# Design review: a minibinder for an Oceanithermus AIG2-like protein

The binder covers a mostly helical surface of its target, the gamma-glutamylcyclotransferase AIG2-like domain-containing protein from Oceanithermus. The patch mixes valines, alanines and a phenylalanine with several arginines and a loop tyrosine. Every structure and binding outcome here is computed, and none is measured.

Target sequence: MEVAGVFAYGSLLPGERYHAVARRAGLLRRTPARLEGHRLYALPAGYPAAVPGAGAVEGELFEFRDLEAALRVLDRFEAADGLYRRVVVRVKTPAGVRRAWAYLAEAAAVARRGGVPWPSGRWRGRRA

Starting binder, 70 residues: MQDLLDFYQNIFKALGSDRKRERFLKALRKLFKKNYEQLKADDPAFFAIFDDFDDFMNFVRSEFYRSLNE

Initially, binder helix 3 lays Ala45, Phe46 and Ile49 across target Tyr18, Val21, Arg24, Val73 and Phe77. Binder Asp43, Asp51, Asp55 and Glu63 form salt bridges with target Arg17, Arg76, Arg24 and Arg23, respectively. Every swap is in the binder, and each variant is built from and compared with the current lead, the best design so far.

1. The p.Ile49Gln + p.Asp55Glu variant is predicted to be much the weaker binder. In the lead, Ile49 rests against target Val21, Arg24, Val73 and Phe77, while Asp55 in helix 4 pairs with Arg24. The variant cannot be placed reliably. A polar amide plausibly suits this hydrophobic patch poorly, though the paired swaps leave the cause open.

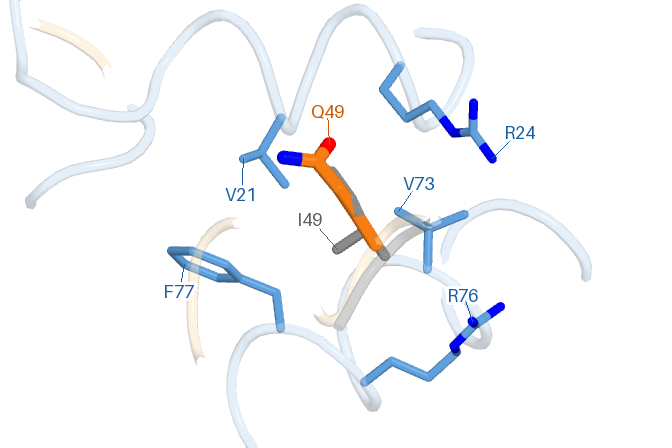
The p.Ile49Gln swap, laid onto the earlier pose, with the old side chain gray, the new orange, and target Val21, Arg24, Val73, Arg76 and Phe77 blue. Throughout, dashed lines are the polar contacts of just the one model drawn; some don't hold up in repeat predictions, and the text doesn't count them.

2. For p.Ser67Ala, the predicted outcome is a gain of affinity. Neither side chain at this helix 4 position holds a target contact, so contacts do not explain it; alanine's greater helix propensity may contribute. This variant becomes the current lead.

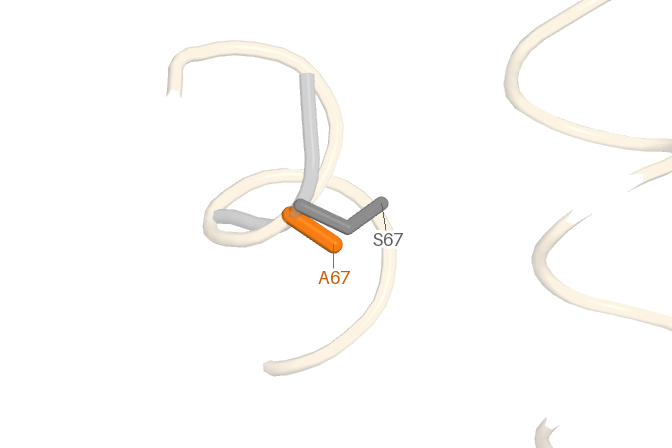
The p.Ser67Ala swap, with no target residue close enough to draw.

3. The p.Leu68Ala swap likely makes binding neither tighter nor looser. Both residues, near the end of helix 4, lack a lasting target contact. Elsewhere, binder Gln2 settles against target Arg17 without evident benefit. Leu68 stays.

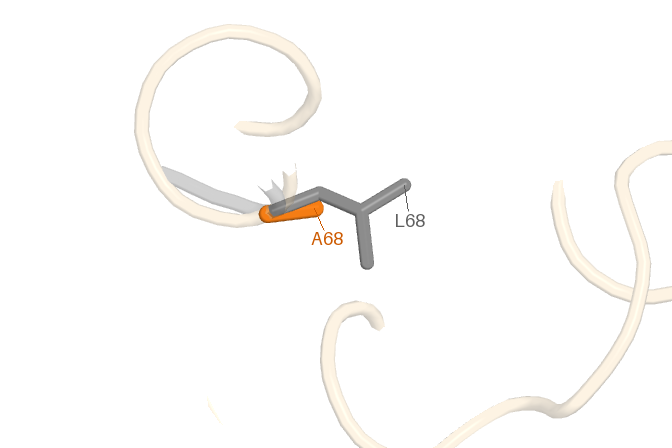
The p.Leu68Ala swap, with no target residue nearby.

4. Carrying p.Ala45Ile, the binder is expected to attach far less firmly. Isoleucine keeps alanine's contact with target Phe77 and adds Ala80, but binder Ile49 loses target Val73. The bulkier, branched side chain may shift helix 3 out of its close fit.

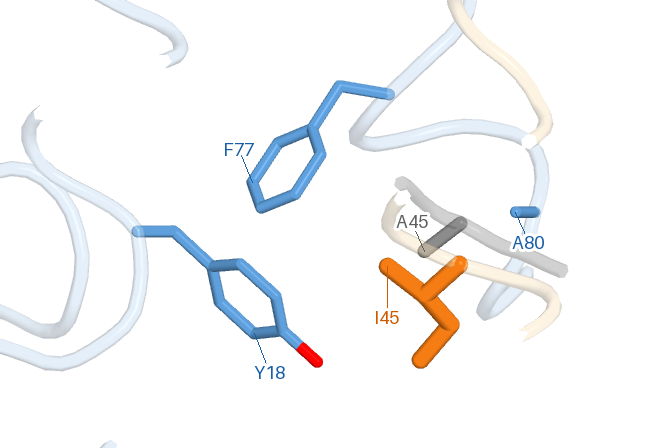
The p.Ala45Ile swap beside target Tyr18, Phe77 and Ala80.

5. The p.Phe46Gln variant is modelled as a far weaker binder. In the current lead, Phe46 lies against target Tyr18 and Val21; glutamine retains only Tyr18. This suggests that the site prefers a nonpolar side chain to an amide needing hydrogen-bond partners.

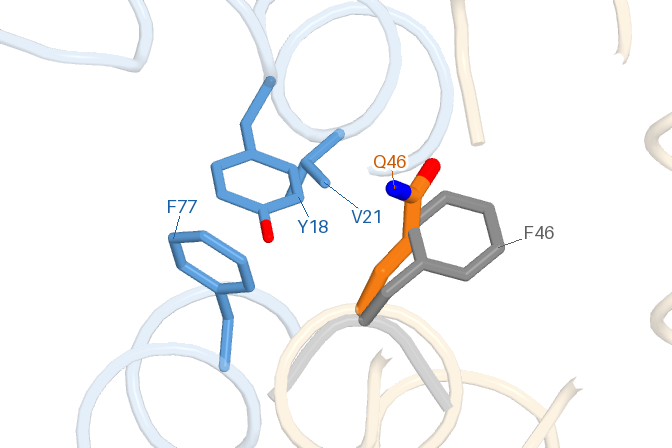
The p.Phe46Gln swap beside target Tyr18, Val21 and Phe77.

6. For p.Gln2Met + p.Phe46Leu, the prediction is a gain of affinity. In helix 1, Gln2 only grazes target Arg17 and Ala20, whereas Met2 lies against Arg17 and Tyr18. Leu46 merely brushes target Tyr18, Val21 and Phe77. Binder Asp43 loses its salt bridge to target Arg17, and Ile49 its packing against target Arg24. Methionine's new contacts may outweigh these losses, but neither swap is tested alone. Both enter the current lead.

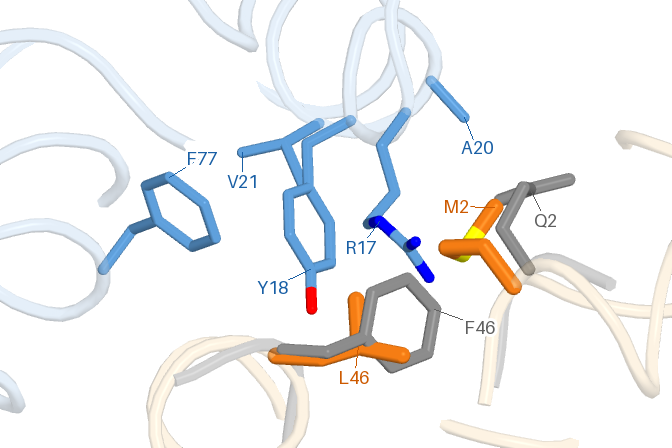
The p.Gln2Met + p.Phe46Leu swaps with target Arg17, Tyr18, Ala20, Val21 and Phe77.

7. The p.Phe59Leu + p.Arg66Glu pair likely makes a looser binder. In helix 4, Phe59 covers target Ala20 and Arg24, while leucine reaches only Arg24. Glu66 removes a like charge beside target Arg23, but gives up that packing and forms no salt bridge. Binder Phe50 also loses target Arg24, although Leu46 gains target Tyr18. Reduced packing from either swap could be responsible.

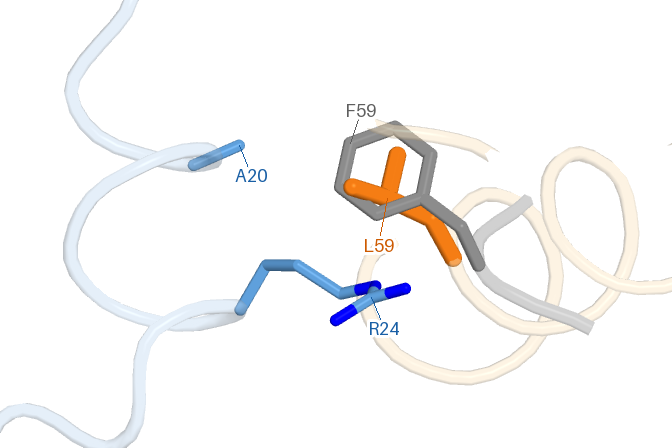
The p.Phe59Leu swap beside target Ala20 and Arg24.

8. Carrying p.Arg21Gln + p.Ser62Gln, the binder is predicted to attach about as firmly. These positions, in binder helices 2 and 4, have no stable target contact before or after, consistent with their tolerating glutamine. Neither swap is kept.

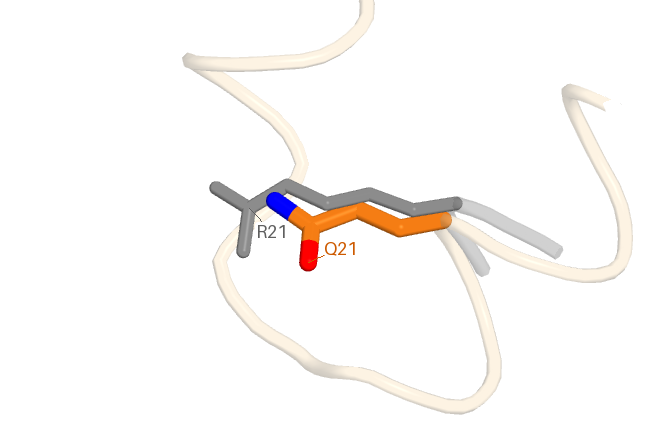
The binder's p.Arg21Gln swap, with no target residue in range.

9. The p.Leu46Met variant is computed to be the weaker binder. Methionine presses against target Tyr18 and Val21, which leucine only skims, and binder Ile49 regains target Arg24. These added contacts do not explain the loss; ordering a more flexible side chain may carry a cost.

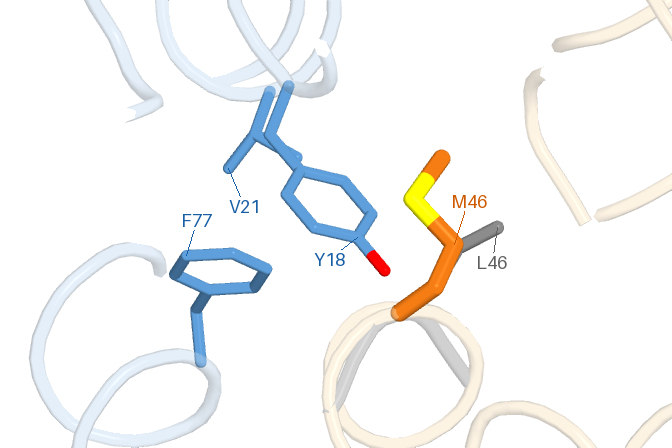
The p.Leu46Met swap beside target Tyr18, Val21 and Phe77.

10. For p.Ile49Val + p.Arg66Asn, the predicted outcome is a loss of affinity. The shorter valine keeps target Val73 and Phe77 and gains packing and a backbone hydrogen bond with Arg24, but loses Val21. Asn66 scarcely reaches target Arg23, against which Arg66 rests. Shorter reach at either position may matter.

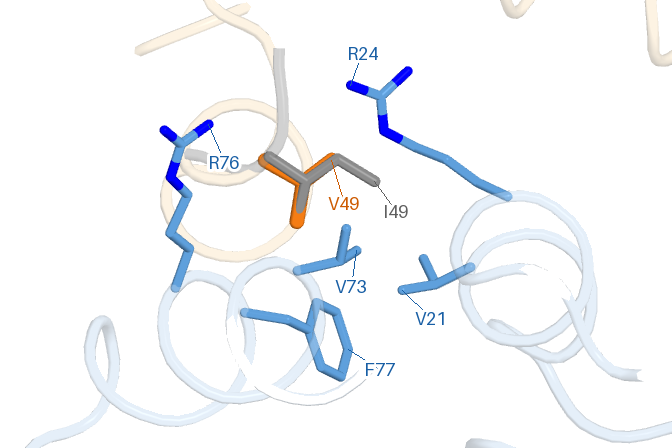
The p.Ile49Val swap among target Val21, Arg24, Val73, Arg76 and Phe77.

11. The p.Asp6Asn swap likely leaves binding about as tight. Neither residue at this helix 1 position engages the target consistently, so the charge appears dispensable. The current lead keeps Asp6.

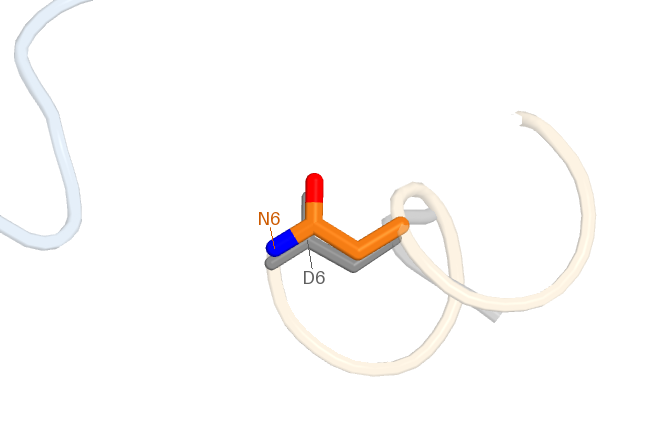
The p.Asp6Asn swap, with no target residue nearby.

12. Carrying p.Phe50Tyr, the binder is expected to attach much less firmly. Either ring at this loop position lies against target Arg24. Binder Ile49 regains that arginine, while Glu63 loses target Ala20. The contacts change little for so large an effect; perhaps the hydroxyl disturbs the loop between helices 3 and 4.

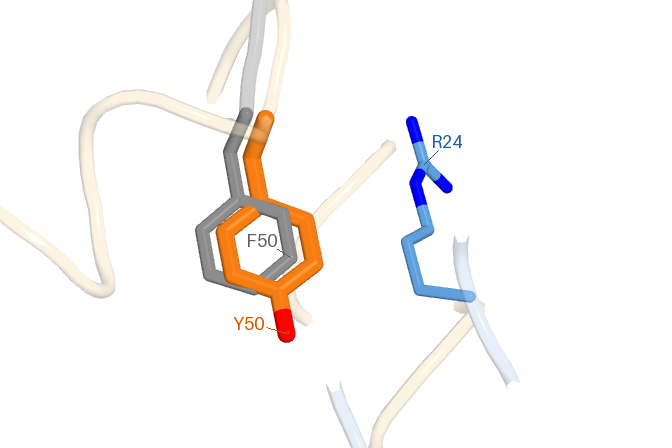
The p.Phe50Tyr swap beside target Arg24.

13. The p.Leu46Asp + p.Arg66Ile variant is predicted to be a far weaker binder. In the lead, Leu46 sits lightly by target Tyr18, Val21 and Phe77, and Arg66 meets target Arg23. No dependable binding geometry emerges for the variant. A charge in nonpolar surroundings is a plausible cause, echoing p.Phe46Gln, but Ile66 may contribute.

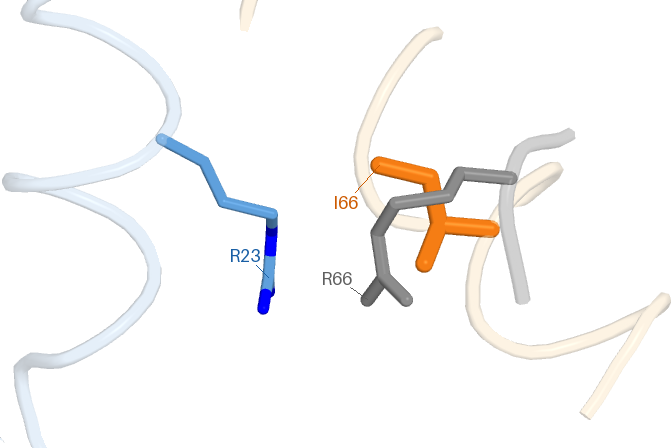
The p.Arg66Ile swap beside target Arg23.

14. For p.Asp43Asn + p.Ala45Arg, the computed result is a loss of affinity. Loop residue Asp43 hydrogen-bonds to and rests against target Tyr18; asparagine does neither. Arg45 keeps target Phe77 and adds Ala80 and a salt bridge to Glu78. Losing the tyrosine contact, crowding position 45, or both may outweigh these additions.

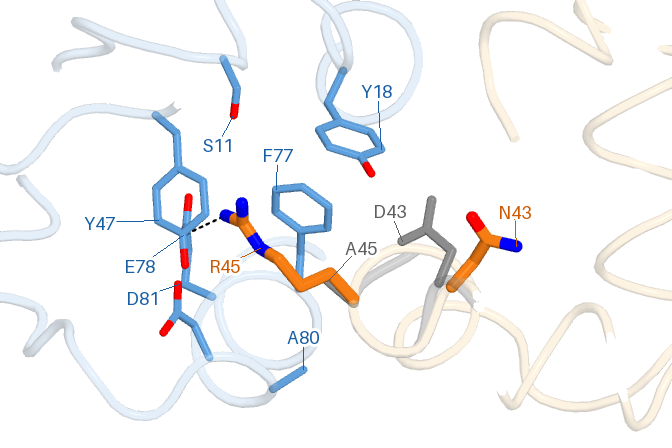
The p.Asp43Asn + p.Ala45Arg swaps with target residues including Tyr18, Phe77, Glu78 and Ala80.

15. The p.Asp55Glu swap likely makes the binder neither tighter nor looser. The longer acid preserves the salt bridge to target Arg24, although binder Phe50 loses contact with that arginine. This tolerance, albeit in a later lead, points to p.Ile49Gln as the main problem in variant 1. Asp55 stays.

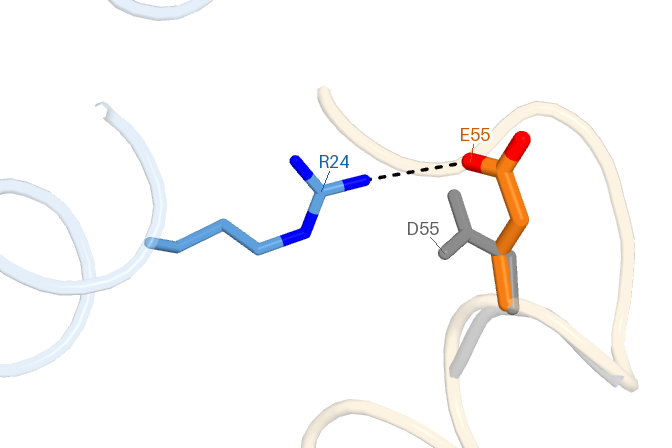
The p.Asp55Glu swap beside target Arg24.

16. Carrying p.Phe7Tyr + p.Ala67Ser, the binder is modelled to attach with roughly equal firmness. Neither position, in helices 1 and 4, maintains a target contact before or after. Restoring Ser67 shows no clear cost, so either Tyr7 compensates or alanine's earlier benefit depends on context. The lead is unchanged.

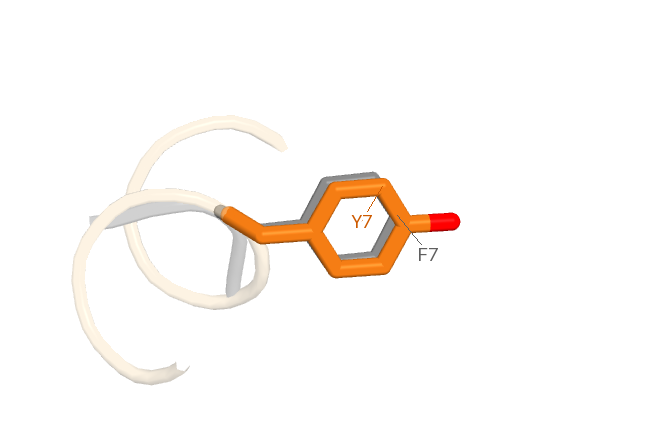
The p.Phe7Tyr swap, with no target residue in range.

17. The p.Phe50Trp variant is predicted to be much the weaker binder. Tryptophan hardly meets target Arg24, where phenylalanine sits closely. Binder Asp43 and Glu63 lose packing with target Tyr18 and Ala20, respectively, while binder Leu46 and Ile49 gain it with Tyr18 and Arg24. As with tyrosine, a larger side chain seems to unsettle the surrounding interface.

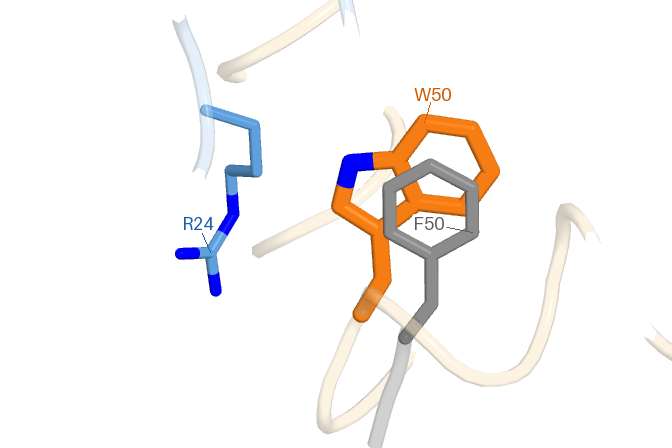
The p.Phe50Trp swap beside target Arg24.

The best design overall is variant 6, carrying p.Gln2Met + p.Phe46Leu + p.Ser67Ala. It is predicted to bind far better than the start, with a confidently modelled interface.

Final sequence: MMDLLDFYQNIFKALGSDRKRERFLKALRKLFKKNYEQLKADDPALFAIFDDFDDFMNFVRSEFYRALNE

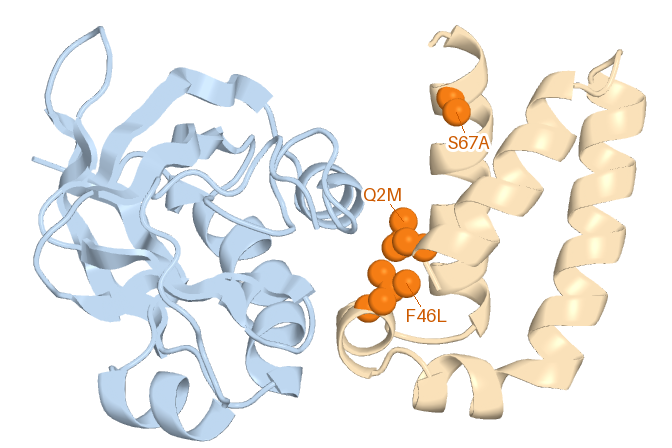
The final complex, with the target pale blue, the binder pale orange, and the side chains changed by p.Gln2Met + p.Phe46Leu + p.Ser67Ala as orange spheres.

The predictions favor a closely fitted hydrophobic center: binder Ile49 against target Val21, Val73 and Phe77, a small Ala45 against Phe77, and a nonpolar residue at binder position 46. Leucine there does best, accompanied by Met2 reaching target Arg17 and Tyr18. Binder position 50 favors phenylalanine against target Arg24. Binder Phe59, over target Ala20 and Arg24, and Arg66, along target Arg23, are worth retaining, though that evidence comes from paired swaps.

Around this center, the favored design places acids: binder Asp3, Asp51, Asp55 and Glu63 pair with target Arg17, Arg76, Arg24 and Arg23, respectively, and Asp43 hydrogen-bonds to target Tyr18. Either acid serves at position 55. The predictions argue against polar residues at binder positions 46 and 49, methionine in place of Leu46, added bulk at 45, and larger aromatics at 50, even when such swaps add contacts.